The target is a GNAT family N-acetyltransferase from Paenibacillus.

Target sequence: MALQFTTLAEWDSEAWRAVEPIFDEAFPPSGRKTSRMIRKIVDTDAGWLHIGAEDGEAVAMAVTGKLPELRSLLIDYVAVRSAARSRGIGRRMAEFLAEEARRLGFDGLVIEIEAEETPSNESRERFWTSLGFRRTEYVHRYRWVPETYRALYMELGGKGAAALPHDGEALFRGITGFHGKIWRD

Starting minibinder: DDEFYAEVILDYLRRAAEAGIEIDSLSEFEDSGLASFAEEGVSEEEARAWLRSLSDDDLTSLEKLRRRAQ

Co-folded model of the target and the binder:
């Protein structure tokens, strides 16, 4: 059973059509970036769309964004088709993203997760920390929503790599810079 | 006034979602959302000035807020 992961070099409408149902299943359209915003990320070279396929059929997707001041890649979304879950595909995608980020010359990976200590949020944190992400202390509060967020980061250790700031505040300046750019463009 | 303006945005995003309209950029919001501000007595000039004053953090907050508009 051949599971293959691919980073799309440019926008591919057929590839998008294949992964969009996976994205919609995991993140209802009202609760995530629109298809137009995802295309904008790719078209403006602000990040990438990634696809996981099993025997040629899409089973996973991810969206990443560049954080240039941090020389890092933000993992914005990761989704696995529900029928394909609990088979380690999400872990395999995250491992692929780390390998891709190293190949593309990034110093780190970053993700933001909800900080409230609920069983669900703690399970998400354990998933990422088991992959080598480290937890930061800073808890970020966005202006108009009640939930709070925390950044996790993984240092990729490439040649000539600078250490990522362990300061979650600096990580969030990068994160918000990415999101803000996509809204402004 | 920021809480008031955020409530105007939230109400607009909710109505847009009910109509199947996606708002995915600041300029598109300006083109289609200013009427909601006018309904609350906020001039077009004032609403635009406030929208253009939004920081990266604020724009990220709008993305998170859209999730709640459903």
């Amino acid at each position: 059973m051949a599971l293959q992961f691919t980073t799309l070099a440019e926008w591919d409408s057929e590839a998008w059509r294949a992964v969009e149902p996976i994205f919609d299943e995991a993140f209802p359209p009202s609760g995530r970036k629109t298809s137009r915003m995802i295309r904008k990320i790719v078209d403006t070279d602000a990040g990438w769309l990634h696809i996981g396929a099993e025997d040629g059929e899409a089973v996973a997707m991810a969206v990443t964004g560049k954080l240039p001041e941090l020389r890092s890649l933000l993992i914005d979304y990761v989704a696995v088709r529900s029928a394909a879950r609990s088979r380690g595909i999400g872990r395999r995608m995250a491992e692929f993203l780390a390998e891709e980020a190293r190949r593309l010359g990034f110093d780190g990976l970053v993700i933001e997760i909800e900080a409230e200590e609920t069983p669900s949020n703690e399970s998400r944190e354990r998933f990422w920390t088991s992959l080598g992400f480290r937890r930061t202390e800073y808890v970020h509060r966005y202006r108009w929503v009640p939930e709070t967020y925390r950044a996790l980061y993984m240092e990729l250790g490439g040649k000539g790599a600078a250490a990522l700031p362990h300061d979650g505040e600096a990580l969030f300046r990068g994160i918000t810079g990415f999101h803000g750019k996509i809204w402004r463009d | 006034d920021d809480e008031f303006y955020a409530e105007v945005i939230l109400d607009y995003l909710r109505r847009a979602a009910e109509a199947g309209i996606e708002i995915d950029s600041l300029s598109e919001f300006e083109d289609s959302g200013l009427a909601s501000f006018a309904e609350e007595g906020v001039s077009e000039e004032e609403a635009r000035a406030w929208l253009r004053s939004l920081s990266d953090d604020d724009l990220t907050s709008l993305e998170k807020l859209r999730r709640r508009a459903q």

Every structure and binding outcome here was computed, and nothing was measured.

## Mutant 1: L13F

With L13F, the binder's predicted affinity climbed. Neither Leu13 nor Phe13, in its first helix, held a steady target contact. Elsewhere, binder Arg66 settled against target Trp183, while binder Glu28 lost its salt bridge to target Arg36. The larger ring may have helped indirectly, through the binder's own packing. This became the baseline.

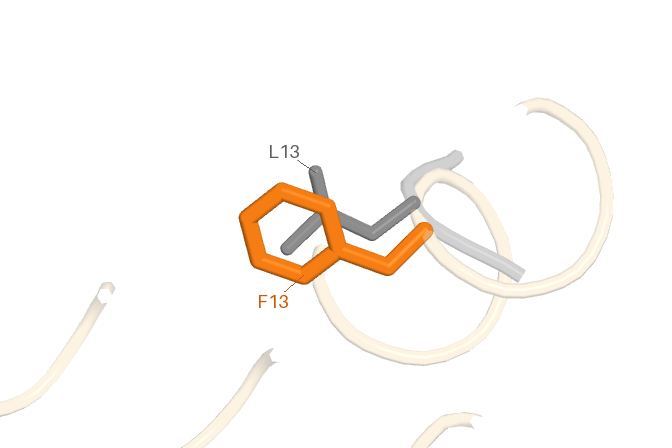
L13F, with the old side chain gray and the new one orange; target residues, blue in these close-ups, are too distant to appear. Throughout, dashed lines are the polar contacts of just the one model drawn; the text goes by what most predictions agree on, which may be fewer bonds.

## Mutant 2: Y12L/S55D

Introducing Y12L/S55D improved predicted binding. Binder position 12, in helix 1, had no steady target contact either way, and loop position 55 only grazed target Arg184 as Ser or Asp. Aspartate could complement that arginine's charge, but no salt bridge appeared, so the gain had no clear structural explanation. Both swaps joined the baseline.

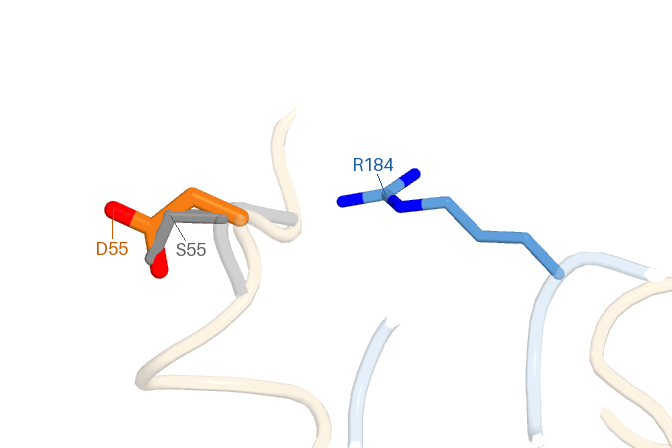
S55D beside target Arg184.

## Mutant 3: I9L/R15G

The I9L/R15G variant's predicted affinity decreased. In helix 1, Leu9 reached target Trp144, which Ile9 had not steadily touched, while position 15 stayed out of contact. Binder Glu63 lost its hydrogen bond to target His179. Glycine tends to destabilize helices and may have outweighed the new packing, but it was not tested separately. Neither swap was kept.

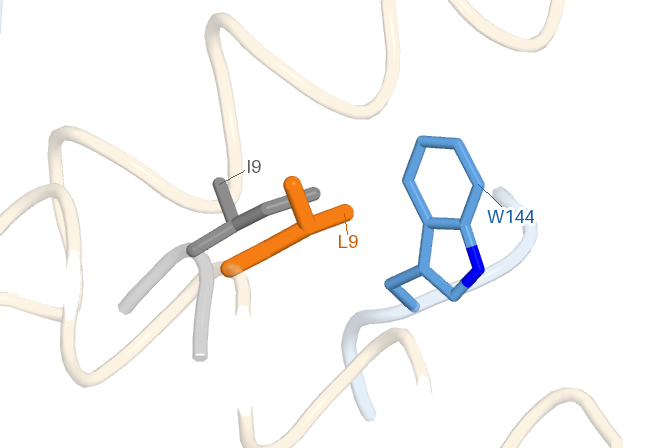
I9L beside target Trp144.

## Mutant 4: I9L/W50F

With I9L/W50F, modelled affinity was roughly preserved. Leu9 again met target Trp144, and Phe50, in the binder's third helix, packed against that indole as Trp50 had. Binder Glu63 traded its hydrogen bond with target His179 for one with Trp183. The smaller ring seemed adequate in this combination, but the baseline stayed unchanged.

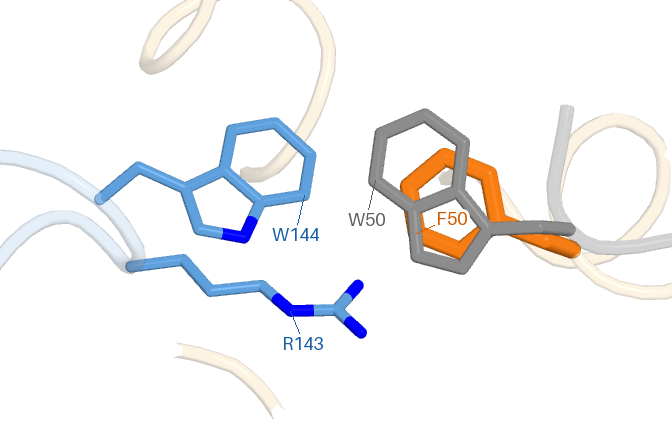
W50F near target Arg143 and Trp144.

## Mutant 5: W50F

Introducing W50F alone brought a steep decline in predicted binding. The binder shifted its pose, and Phe50 lacked Trp50's contact with target Trp144. Binder Asp2 and Ala6 left target Arg143 and Trp144, while binder Phe4 landed on target Thr34, Arg36 and Met37. Comparison with mutant 4 suggested that Leu9 had compensated for the smaller ring. The swap was dropped.

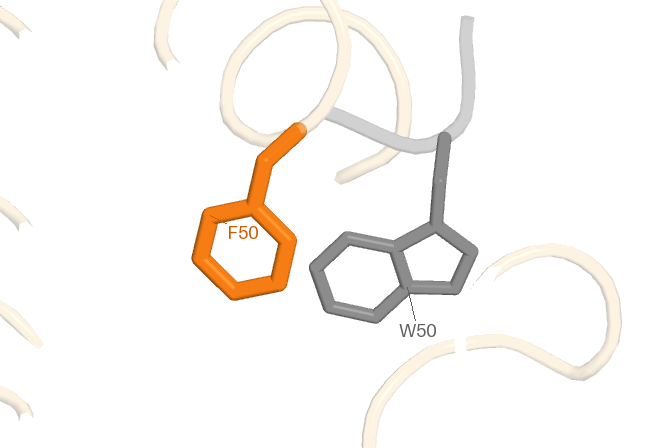
W50F, with the old binder laid onto the new pose and no target residue near enough to draw.

## Mutant 6: L12Y

The L12Y variant's computed affinity decreased. Restoring tyrosine made no steady target contact, but binder Leu59 lost its backbone hydrogen bond to target Trp183, and binder Glu63 lost its bond to target His179. This reversal showed that Leu12 mattered in its own right, perhaps by suiting the binder's fold better, and it stayed.

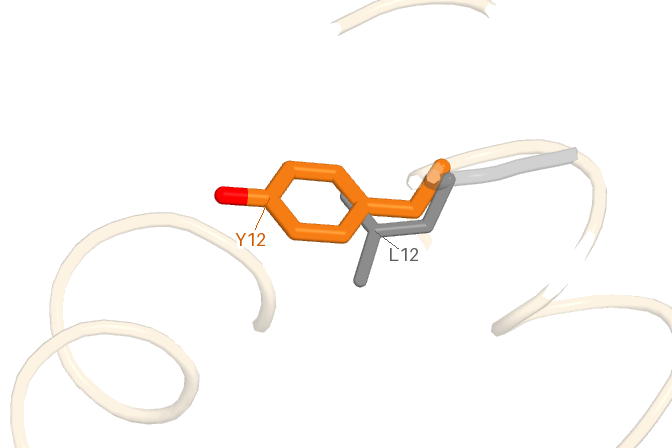
L12Y, with no target residue close enough to draw.

## Mutant 7: S32A/W50F

With S32A/W50F, predicted affinity climbed. Binder position 32, in helix 2, had no steady target contact before or after, and Phe50 retained the packing against target Trp144. Since W50F alone had fared badly on the same baseline, Ala32 made the difference in this pairing. Alanine favors helices more than serine does and may have steadied the fold. Both swaps entered the baseline.

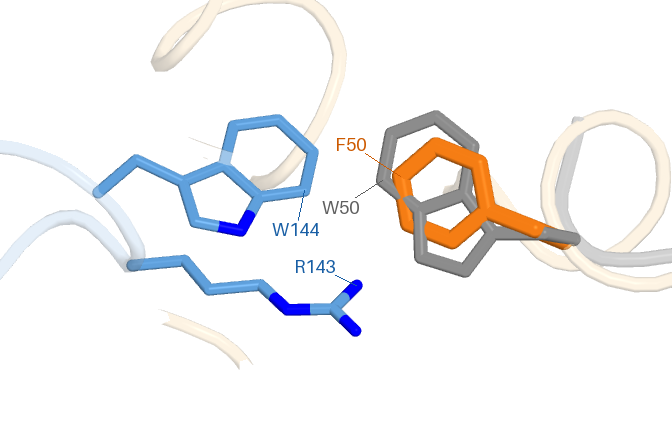
W50F alongside target Arg143 and Trp144.

## Mutant 8: R66V

Introducing R66V produced a decline in predicted binding. In the binder's fourth helix, Arg66 had lain against target Ser30, Gly31 and Trp183, whereas Val66 only brushed Ser30. Binder Leu62 also lost contact with target Trp144. Valine is short and branches near the backbone, so it probably offered less reach and less helix stability. Arg66 stayed.

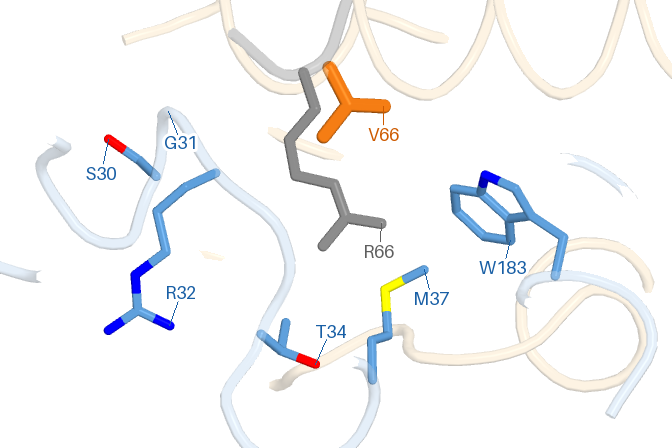
R66V near target Ser30, Gly31 and Trp183.

## Mutant 9: A17L/D24N

The A17L/D24N variant's predicted affinity was essentially maintained. Leu17, in helix 1, only skimmed the target around Ser30, much like alanine. In the following loop, Asn24 gave up Asp24's salt bridge to target Arg36, but kept the hydrogen bond to Thr34 and added a backbone bond to Lys40. The charge pair appeared replaceable. Neither swap was adopted.

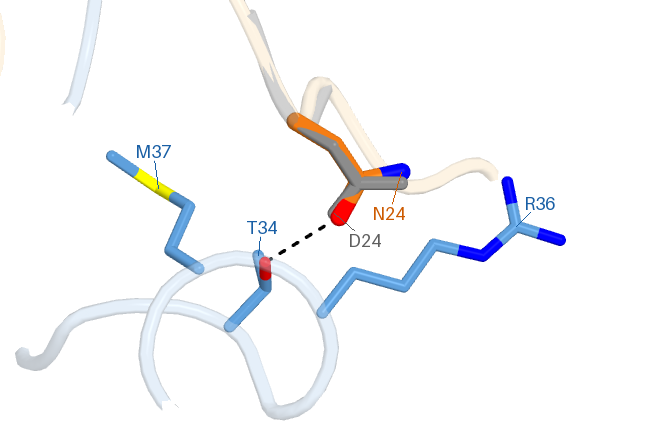
D24N near target Thr34, Arg36 and Met37.

## Mutant 10: T60V/K64G

With T60V/K64G, modelled affinity slipped. In helix 4, Val60 kept threonine's contacts with target Tyr142 and His179 but lost Thr176. Lys64 had formed a salt bridge with target Glu112 and packed along Tyr142, Val145 and Tyr149, whereas Gly64 scarcely reached Val145. Losing lysine's charge and long hydrocarbon stem seemed the likelier cause, though the swaps were not separated. Both were discarded.

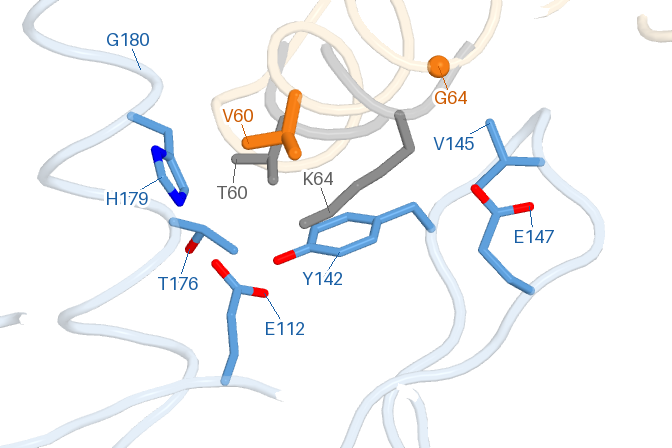
T60V/K64G among target residues including Glu112, Tyr142, Val145, Thr176 and His179.

## Mutant 11: D2E/L59M

Introducing D2E/L59M gave no real shift in predicted binding. Glu2, at the start of helix 1, preserved the salt bridge to target Arg143 and hydrogen-bonded to Trp144. Met59, in helix 4, covered target Gly180, Trp183 and Arg184 just as leucine had. Each swap conserved the chemistry, acidic or hydrophobic, which plausibly explained the tolerance. The baseline stood.

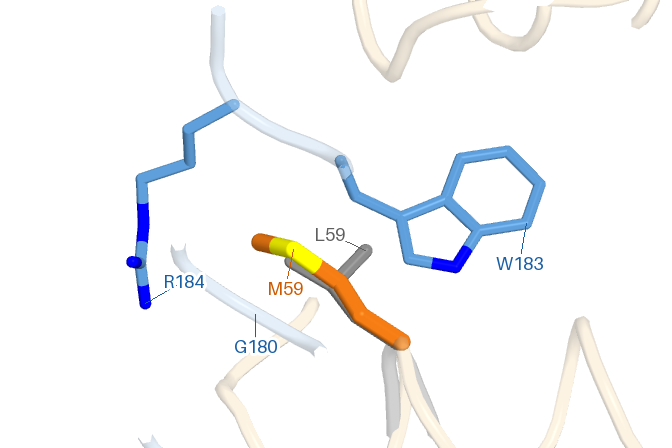
L59M beside target Gly180, Trp183 and Arg184.

## Mutant 12: D24K/R68D

The D24K/R68D variant's computed affinity was largely maintained. Lys24 still touched target Thr34 and Arg36, without the salt bridge. At the end of helix 4, Asp68 lost arginine's packing on target Val145 and Pro146 and placed a like charge near Glu147. Binder Arg67 took over the salt bridge to Glu147, possibly cushioning the change. Neither reversal was kept.

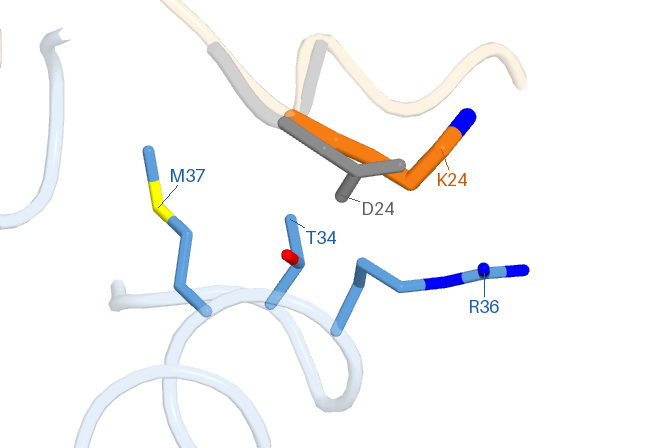
D24K near target Thr34, Arg36 and Met37.

## Mutant 13: D57Y/L62Q

With D57Y/L62Q, predicted affinity fell sharply. In helix 4, Asp57 had hydrogen-bonded to target His140 and rested on Tyr142, while Leu62 had packed against Trp144 and Trp183. The mutant could not be docked with confidence, so its contacts were unknown. Extra bulk at 57, a polar amide against the tryptophans, or both could have been responsible. The pair was rejected.

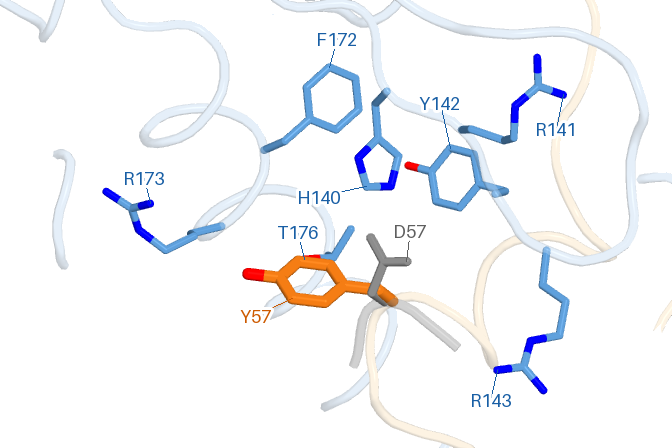
D57Y near target residues including His140, Tyr142 and Thr176.

## Mutant 14: D58E/L65Q

Introducing D58E/L65Q caused a large decline in predicted binding. In helix 4, Glu58 kept aspartate's packing and salt bridge with target Arg143. Gln65 still touched target Trp144 and hydrogen-bonded to its backbone, but lost leucine's contact with Val145. Binder Thr60 also left target Thr176. Putting an amide on a hydrophobic patch was the more plausible culprit, though it was not tested alone. The baseline remained.

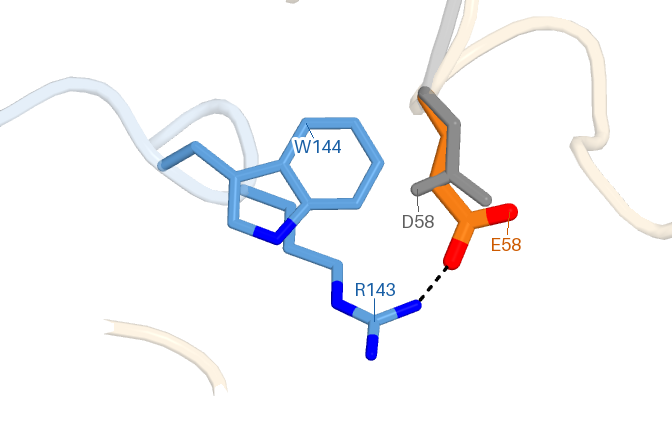
D58E beside target Arg143 and Trp144.

## Mutant 15: E39R/R66K

The E39R/R66K variant's predicted affinity was about maintained. Binder position 39, in helix 2, made no steady target contact with either charge. Lys66 lost arginine's packing on target Gly31 and Trp183, but kept Ser30 and hydrogen-bonded to the Arg32 backbone. Another long side chain apparently served here. Neither swap was carried forward.

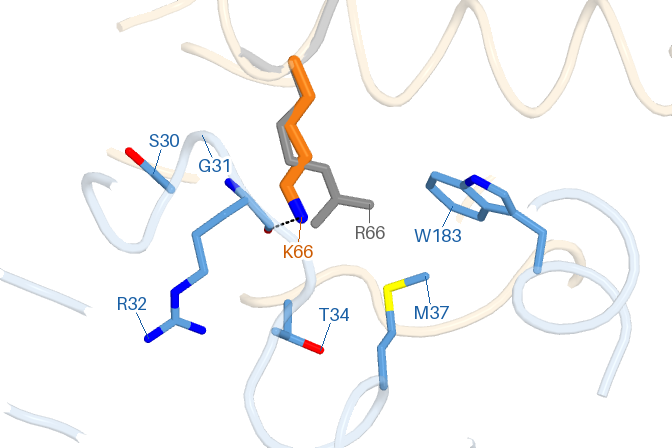
R66K near target Ser30, Gly31, Arg32 and Trp183.

## Mutant 16: R66L/R68W

With R66L/R68W, modelled affinity was broadly preserved. Leu66 packed only against target Gly31. Trp68 covered target Val145, Pro146 and Glu147, replacing the salt bridge with a hydrogen bond, while binder Arg67 paired with Glu147. Position 66 therefore seemed not to need a charge, and leucine suits a helix better than valine does. The baseline was retained.

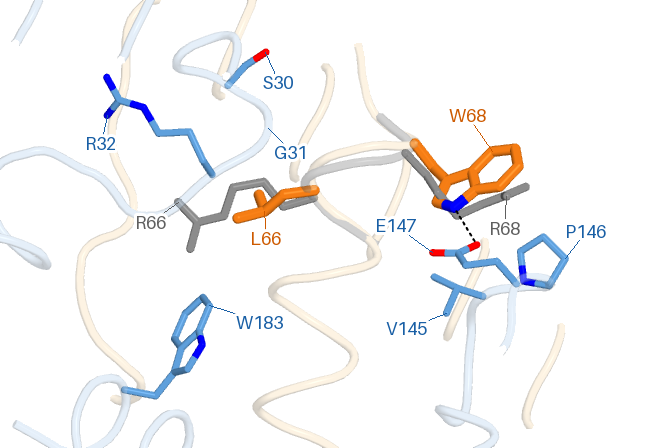
R66L/R68W near target Gly31, Val145, Pro146 and Glu147.

## Mutant 17: I23Q

Introducing I23Q led to a decline in predicted binding. This binder loop position only grazed target Thr34, Met37 and Trp183 with either side chain. Farther away, binder Ser61 and Glu63 lost hydrogen bonds to the target's Arg143 backbone and His179. Isoleucine may have supported the fold, but its direct contacts did not explain the result. Ile23 stayed.

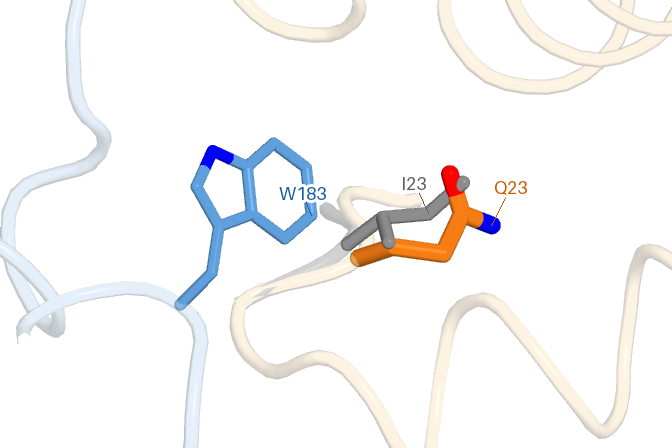
I23Q near target Trp183.

## The resulting design

The best design was mutant 7, carrying Y12L/L13F/S32A/W50F/S55D. It had a confidently modelled interface and was predicted to bind far better than the start.

Final sequence: DDEFYAEVILDLFRRAAEAGIEIDSLSEFEDAGLASFAEEGVSEEEARAFLRSLDDDDLTSLEKLRRRAQ

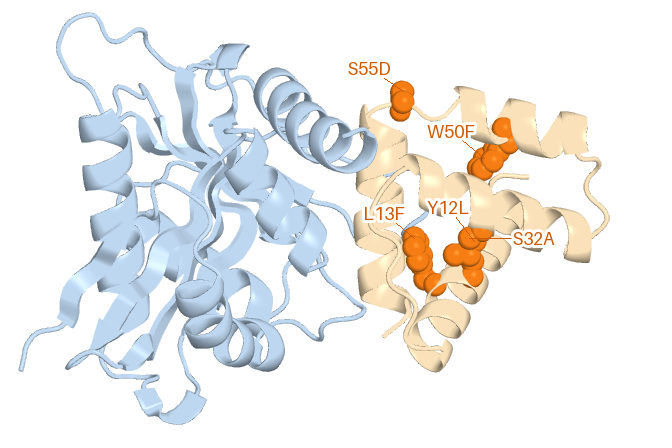
The final complex, with the target pale blue, the binder pale orange and side chains changed from the start as orange spheres.

The predictions favored an interface carried by binder helix 4, spanning the target's His140 to Glu147 loop and its Thr176 to Arg184 helix. Target Trp144, Val145 and Trp183 drew hydrophobic partners: leucine at binder positions 62 and 65, leucine or methionine at 59, and an aromatic ring at 50. Around them, the favored design had acids at 2 and 58 for target Arg143, Asp56 for Arg184, Asp57 for His140 and Lys64 for Glu112, although none of these was tested singly. Charges at 24, 66 and 68 looked negotiable.

The predicted gains came without new direct contacts from the swapped residues, and favored Leu12, Phe13 and, alongside Phe50, Ala32, probably for supporting the fold. The predictions argued against Val66, Gln23 and shrinking Trp50 without a compensating swap. More tentatively, since these came in pairs, they disfavored glycine within helices, bulk at 57, and polar replacements for the leucines facing the target's tryptophans.